# Reading a minibinder's interface with a chagasin domain protein

The target is a proteinase inhibitor I42 chagasin domain-containing protein from Pseudomonadota.

Target sequence: MANERATMNFQPAIGEQIVVELPATPGAGVVWSVPPAPAGCTITQIDSKPDNTGIGGTTLQRFTVSCGKPGQIQLRFELKRPWEDTVRAVQPVTIDVK

The starting design is an 88-residue minibinder: SEKEFNKIVDNATDKELVELNRELRELIVEVLGEEYLDYFGLGELVLENGNHIDPEGFEPAKKYTKKQVKEMLKWHYKMFLETYKALQ

Predicted starting complex, target first:
Amino acid sequence: MANERATMNFQPAIGEQIVVELPATPGAGVVWSVPPAPAGCTITQIDSKPDNTGIGGTTLQRFTVSCGKPGQIQLRFELKRPWEDTVRAVQPVTIDVK
Amino acid sequence: SEKEFNKIVDNATDKELVELNRELRELIVEVLGEEYLDYFGLGELVLENGNHIDPEGFEPAKKYTKKQVKEMLKWHYKMFLETYKALQ
Repeated sequence: MANERATMNFQPAIGEQIVVELPATPGAGVVWSVPPAPAGCTITQIDSKPDNTGIGGTTLQRFTVSCGKPGQIQLRFELKRPWEDTVRAVQPVTIDVK
Repeated sequence: SEKEFNKIVDNATDKELVELNRELRELIVEVLGEEYLDYFGLGELVLENGNHIDPEGFEPAKKYTKKQVKEMLKWHYKMFLETYKALQ
């Protein structure tokens, strides 16, 4: 069963970038995927390389989100192995663009 | 190279995929060390009967399709290469 995490909330201005940081273990294939960006929004993944500072250390996947229109946007990031169907966790994100 | 490995995986028979998995596990141990095998969570493979128990704990055997096995091998070889480069 997938674990649903508490919703993250952001209130950016139009065009302002927010950063969503999510812990993953990409060496084991367990990574966050993002739904397609809603119209007017851009979502970009940055700095998702494995962290070798210690075995079992977390790697933070980082996503920037910016939107060009005011309004409320809801995203659901899913944690899974790309080759498996099982979703391990869900991170809801609410963005109130002002 | 990653490109050449991916081509080999794409053209592999069921038996060859099982062997490639074993060889990748051995390569990870030899080049990076046994602790990295645990970090990757790369278990033994029994095609059509799913994975056996991996180092992360006891899980029911998972059945992977041939396509899923190919994607898994490509992912772990890519991660092996990236990890090796990062340690240089």

The site on the target includes a stretch of small residues from Pro26 to Val31, a loop bearing Ile55 and Gly56, and a segment from Arg81 to Arg88 that displays Trp83. The binder meets it mainly with its third and fourth helices and its third strand.

All structures and outcomes here are computed, not measured, and each change in binding reflects how a structure prediction model rates that variant's interface. Every trial edits the template, meaning the best design so far.

## 1. Y39H+E56L

What follows from a histidine in the binder's third helix and a leucine in one of its loops?

Prediction: Y39H+E56L ranks worse, and the template stays. Binder Tyr39 lies against target Gly27 and Ile55, whereas the smaller, more polar His39 meets Gly56 instead. Binder position 56 has no lasting contact as either residue. Giving up the nonpolar Ile55 contact may matter, but the two edits cannot be separated.

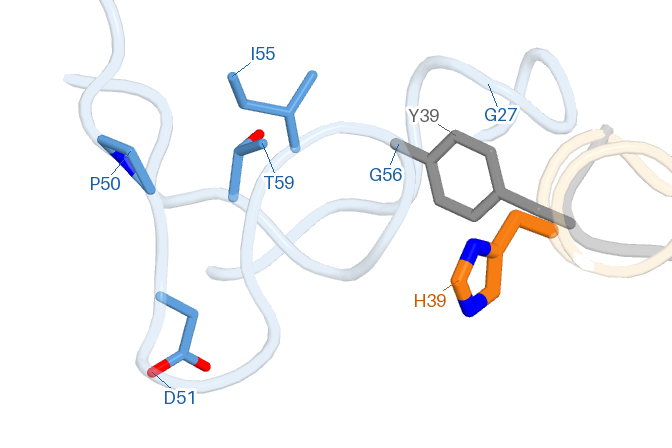
Y39H near target Gly27, Ile55 and Gly56, with the old side chain in gray, the new one in orange and target residues in blue. The close-ups each come from a single predicted structure, whose polar contacts are dashed; a bond that most other predictions lack is treated as absent in the text.

## 2. Q68M+E71R

How does the fourth helix take a methionine and an arginine?

Prediction: Q68M+E71R underperforms in silico and is dropped. Binder Gln68 rests on target Trp83 and hydrogen bonds to its backbone. Met68 keeps the contact but lacks the amide that makes the bond. Where binder Glu71 only grazes Trp83, Arg71 lies against target Pro82 and bonds to its backbone, apparently without making up the loss.

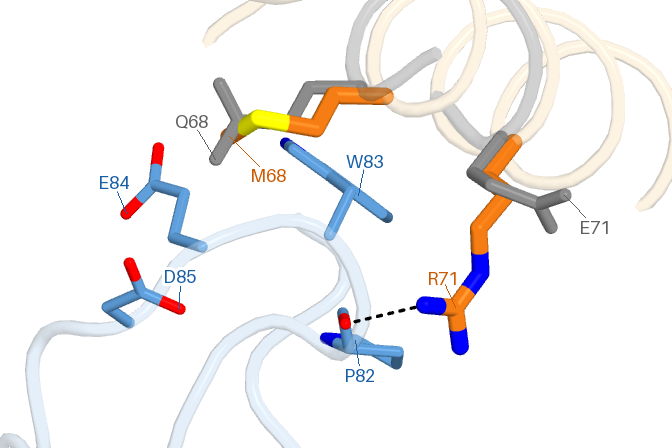
Q68M+E71R beside target Pro82, Trp83 and Glu84.

## 3. Y39L

What does leucine alone do at binder position 39?

Prediction: Y39L comes out ahead and becomes the template. Leu39 trades the tyrosine's contacts with target Gly27 and Ile55 for one with Gly56. Meanwhile, binder Tyr36 gains a hydrogen bond to the Ile55 backbone, and binder Ala86 settles against Ile55. Since His39 also reached Gly56, the benefit probably lies in how a compact, nonpolar side chain lets other binder residues engage this loop.

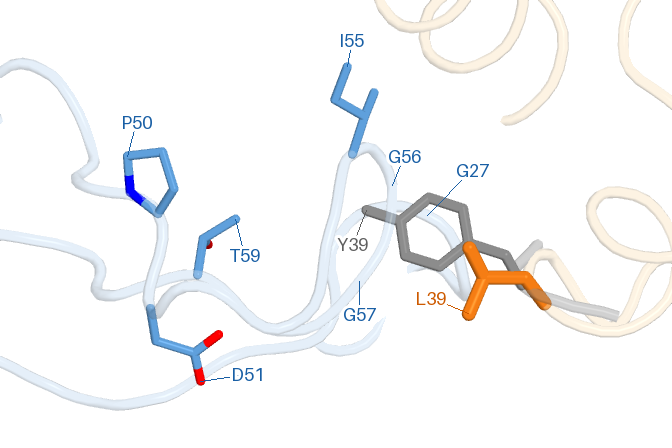
Y39L among target Gly27, Ile55 and Gly56.

## 4. L39Y+L87Q

What if tyrosine returns while a glutamine enters near the end of the fourth helix?

Prediction: L39Y+L87Q falls far behind, so Leu39 is kept. Binder Tyr39 touches target Gly27, Ile55 and Gly56, but the contacts that binder Tyr36 and Ala86 made with Ile55 disappear. Polar Gln87 also gives up the hold that Leu87 had on Ile55. Both edits plausibly disturb the binder's fit around this hydrophobic residue.

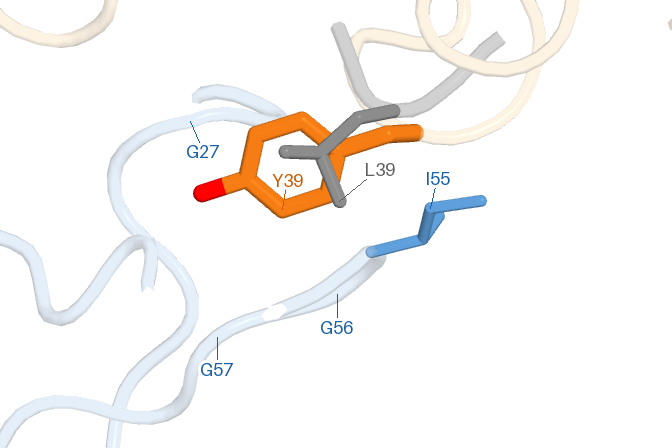
L39Y with target Gly27, Ile55 and Gly56.

## 5. E35H+E71I

How does the binder fare when two glutamates become histidine and isoleucine?

Prediction: E35H+E71I outperforms the template in silico, and both edits are carried forward. Binder Glu71 only brushes target Pro82 and Trp83, while Ile71 sits against both, offering their rings a nonpolar surface in place of a charge. Binder position 35 has no stable contact before or after. Ile71 is thus the likelier contributor, though it is not tested alone.

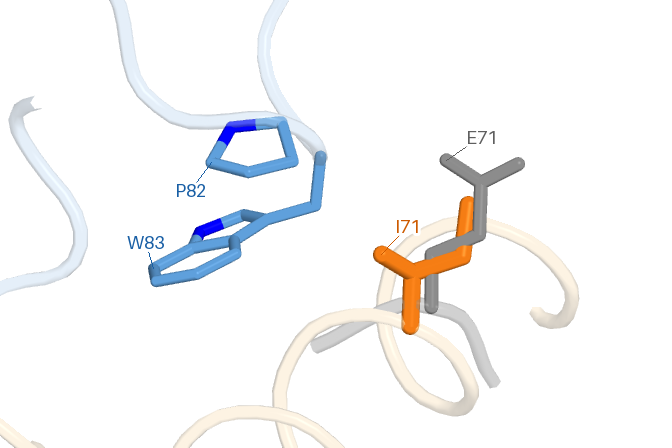
E71I next to target Pro82 and Trp83.

## 6. Q68L+M72Y

What happens with leucine and tyrosine one turn apart on the fourth helix?

Prediction: Q68L+M72Y ranks far worse and is discarded. In the template, binder Gln68 and Met72 both lean on target Trp83. Leucine cannot repeat the glutamine's hydrogen bond, and tyrosine is bulkier and stiffer than methionine. Either could spoil the fit, but the variant has no reliable placement on the target from which to tell.

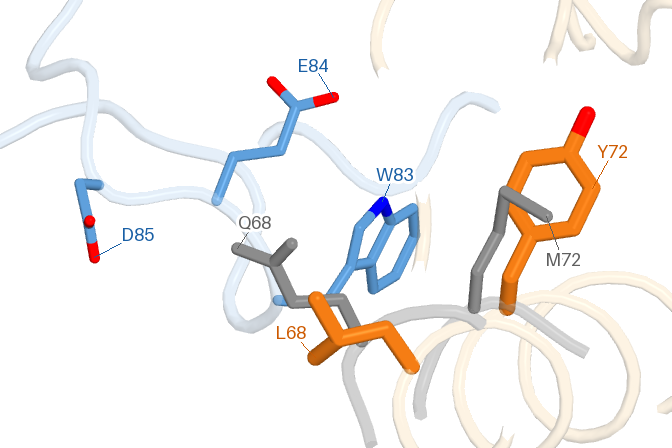
Q68L+M72Y by target Trp83, Glu84 and Asp85.

## 7. Y36F+Q68L

How does that same leucine fare alongside a phenylalanine in the third helix?

Prediction: Y36F+Q68L underperforms by a wide margin, leaving the template in place. Again the complex cannot be modelled with confidence. Binder Tyr36, now only lightly touching target Ile55, loses its hydroxyl, and binder position 68 loses the amide that bonds to target Trp83. Q68L is common to this trial and the previous one, which makes it a suspect.

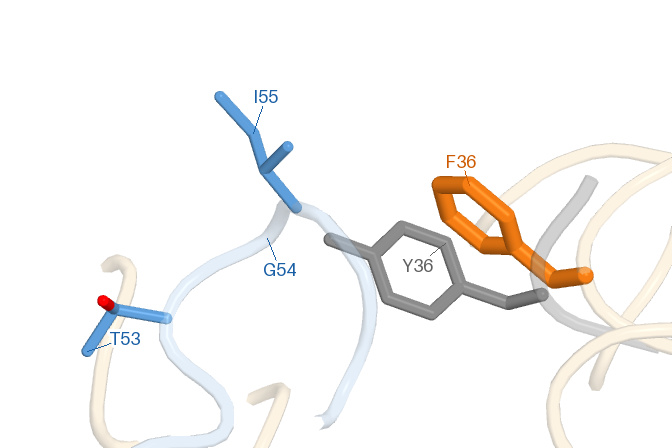
Y36F near target Thr53, Gly54 and Ile55, with the variant laid onto the earlier design's pose.

## 8. L39V+L87D

What comes of valine at binder position 39 and aspartate at 87?

Prediction: L39V+L87D comes out behind and is not kept. In this template, binder Leu39 only skims target Gly27, Ala28 and Gly56, and Leu87 has no lasting contact. Val39 touches Gly56, Asp87 stays unengaged, and binder Tyr64 gains a hydrogen bond to target Trp83. These contacts do not explain the decline, though both new residues are poorer helix formers than leucine.

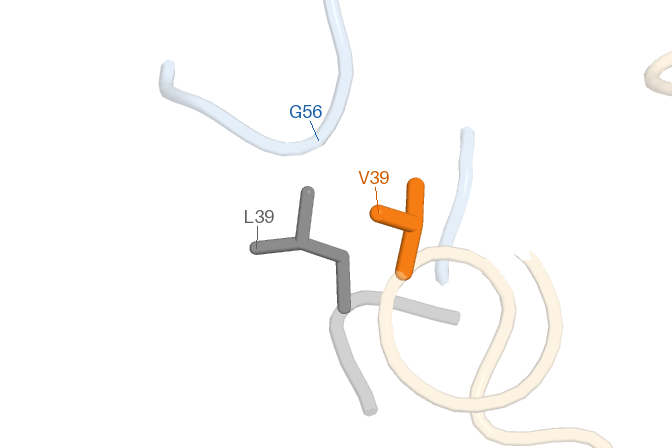
L39V beside target Gly56.

## 9. W75Y+M79E

How does the middle of the fourth helix respond to tyrosine and glutamate?

Prediction: W75Y+M79E ranks far below the template, which stands. Binder Trp75 spans target Pro26, Gly29, Val31, Pro82 and Trp83 and hydrogen bonds to the Pro26 backbone, while binder Met79 covers Pro26 and Gly27. The variant finds no dependable position on the target. A smaller ring and a new charge probably suit this largely nonpolar surface poorly.

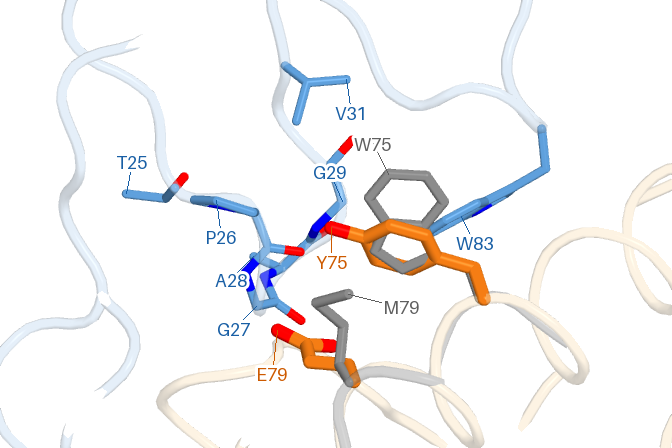
W75Y+M79E near target Pro26, Gly27, Val31 and Trp83, with the variant laid onto the earlier design's pose.

## 10. W75L+M79L

And what if both positions take leucine?

Prediction: W75L+M79L also finishes far behind and is set aside. Its placement is too uncertain to assign contacts. Both side chains are hydrophobic, but Leu75 lacks the tryptophan's breadth and the ring NH that can bond to target Pro26, and Leu79 is shorter than methionine. Nonpolar character alone seems insufficient for this pair.

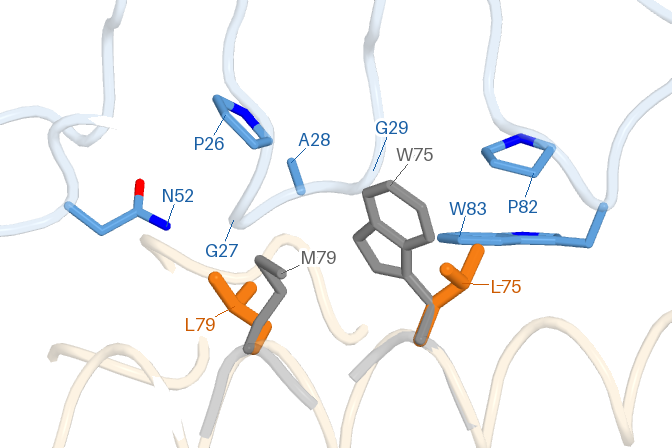
W75L+M79L near target Pro26, Gly27 and Trp83, with the variant laid onto the earlier design's pose.

## 11. F40Q+H76S

What results when glutamine and serine replace a ring in each of the two helices?

Prediction: F40Q+H76S ranks much worse, so the template is unchanged. Binder Phe40 lies on target Gly27, and binder His76 on target Trp83. In the variant the binder shifts, Gln40 merely grazes target Thr25 and Gly57, and Ser76 makes no consistent contact. The rings may help seat the binder, though their shares are unknown.

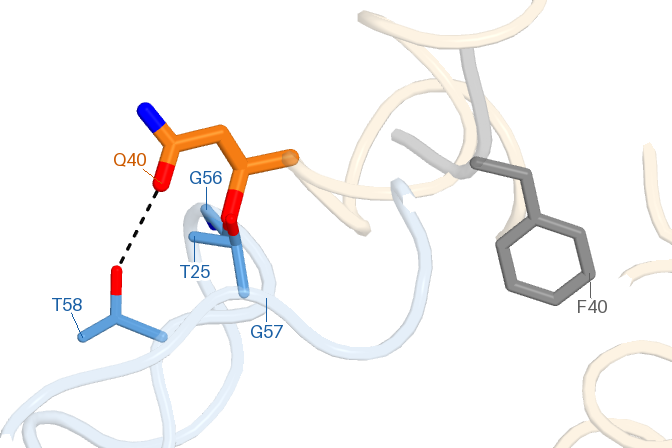
F40Q near target Thr25, Gly56 and Gly57, with the old binder laid onto the new pose.

## 12. Q68I

What does isoleucine do by itself at binder position 68?

Prediction: Q68I underperforms heavily in silico, and Gln68 stays. Ile68 still touches target Trp83 but cannot bond to its backbone. Other contacts go too: binder Tyr64 against target Glu84, binder Ile71 against target Pro82, and binder Trp75 against target Pro26. This single edit suggests that the glutamine's hydrogen bond aligns the surrounding interface, consistent with the methionine and leucine variants.

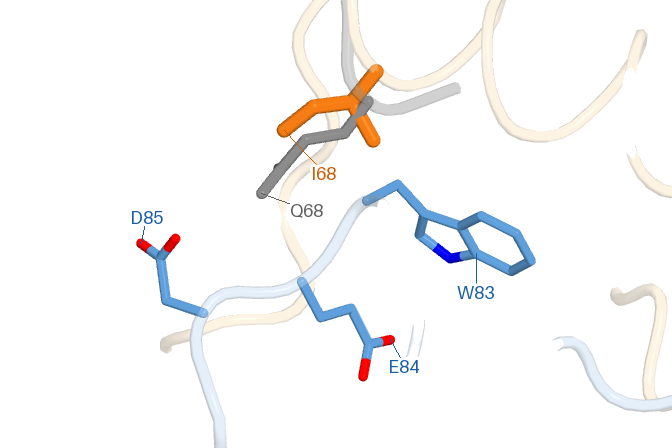
Q68I beside target Trp83, Glu84 and Asp85.

## 13. Y36L+Q68I

What changes when a leucine in the third helix accompanies that isoleucine?

Prediction: Y36L+Q68I lands far behind the template and is dropped. The edits remove a ring that lightly touches target Ile55 and the amide that bonds to target Trp83, and no trustworthy arrangement of the complex emerges. Because Q68I is so costly alone, this says little about binder Leu36.

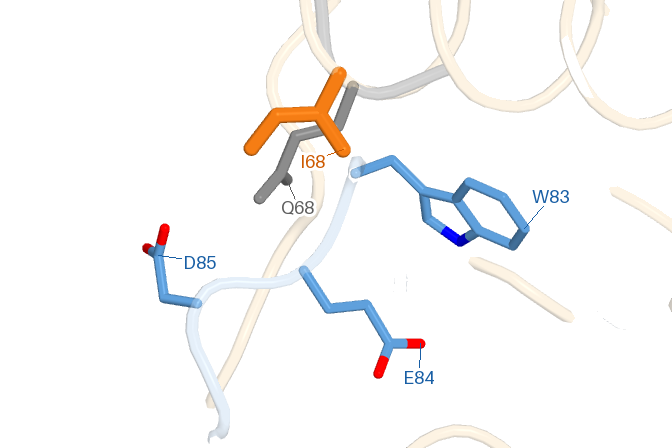
Q68I near target Trp83, Glu84 and Asp85, with the variant laid onto the earlier design's pose.

## 14. Y36H+L87T

How do histidine at binder position 36 and threonine at 87 compare with the template?

Prediction: Y36H+L87T ranks worse, and neither edit is kept. His36 loses the tyrosine's faint contact with target Ile55, and Thr87, like Leu87 here, has no stable partner. Binder Tyr64 gains a hydrogen bond to target Trp83. Such small differences leave the result largely unexplained.

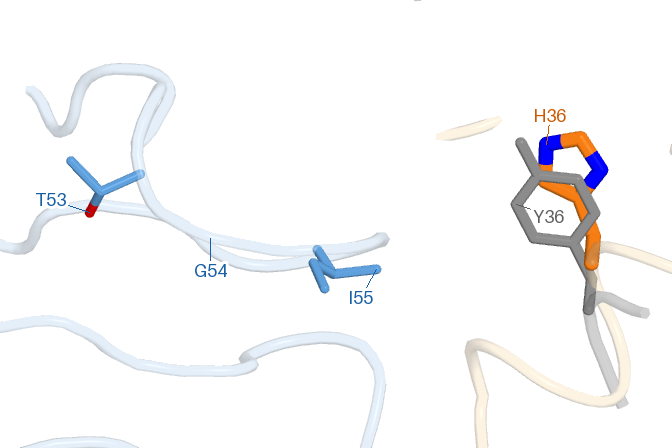
Y36H by target Thr53, Gly54 and Ile55.

## 15. S1G+G41E

What is the effect of a glycine at the binder's first position and a glutamate in the loop after its third helix?

Prediction: S1G+G41E comes out ahead and becomes the template. Binder Gly41 scarcely reaches target Arg81, but Glu41 forms a salt bridge with it and rests against target Ala28. Binder Trp75 stops pressing against target Pro26, and position 1 stays out of contact. The new charge pair is the probable source of the gain, although the edits are only tested together.

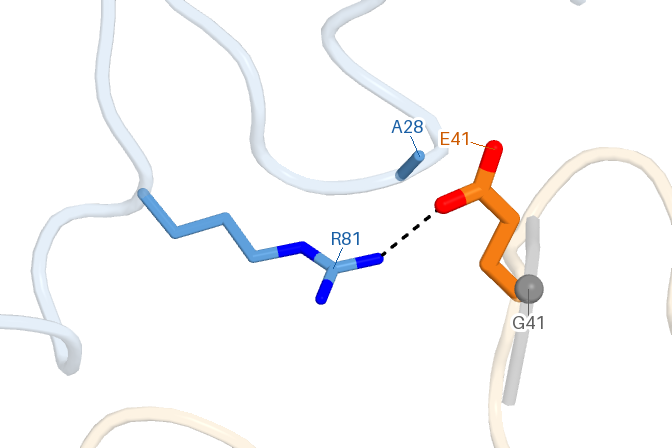
G41E with target Ala28 and Arg81.

## 16. M79F

How does phenylalanine fare at binder position 79?

Prediction: M79F ranks far worse, so Met79 remains. Phe79 touches target Pro26 and Gly27 just as the methionine does, and binder Trp75 regains its close contact with Pro26. However, binder Phe40 comes away from Gly27, and binder Tyr36 loses the hydrogen bond it makes to the target Ile55 backbone in this template. The rigid ring may crowd a spot where flexible methionine fits.

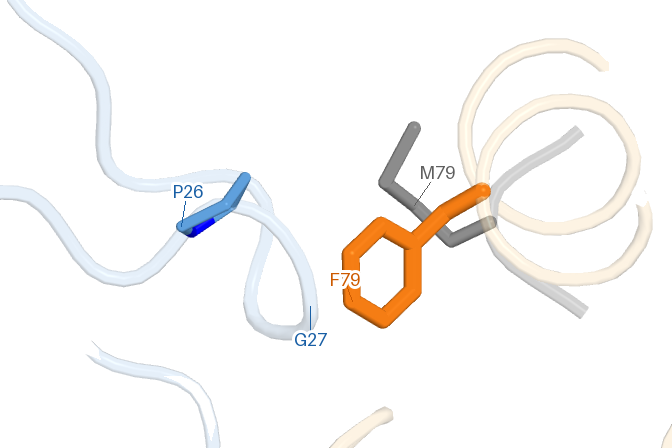
M79F against target Pro26 and Gly27.

## What the target asks of a binder

The best design overall comes from trial 15 and carries S1G+E35H+Y39L+G41E+E71I. It ranks far better than the start in the prediction, with a confidently modelled interface.

Final sequence: GEKEFNKIVDNATDKELVELNRELRELIVEVLGEHYLDLFELGELVLENGNHIDPEGFEPAKKYTKKQVKIMLKWHYKMFLETYKALQ

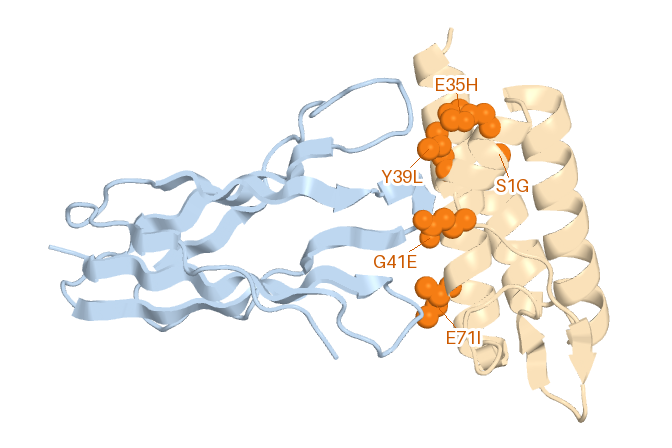
The whole final complex, with the target in pale blue, the binder in pale orange and the side chains that differ from the start as orange spheres.

The predictions favor surrounding target Trp83 with binder Tyr64, Gln68, Ile71, Met72, Trp75 and His76. Position 68 appears to need a side chain that can hydrogen bond to the target backbone, position 71 a nonpolar one, and position 75 a broad ring that also bonds to target Pro26. Over target Pro26 and Gly27, they favor flexible Met79, with binder Phe40 also covering Gly27.

At the edges, the favored binder has an acid at position 41 facing target Arg81 and keeps the salt bridge from Lys62 to target Glu84. Leucine is preferred to tyrosine at binder position 39, although it makes no firm contact in the final model, while binder Tyr36, Ala86 and Leu87 engage target Ile55.

The clearest things to avoid, according to the predictions, are isoleucine in place of Gln68 and phenylalanine in place of Met79, each costly on its own. Paired edits add caution about other nonpolar residues at binder position 68, smaller side chains at 40, 75 and 76, and polar ones at 87.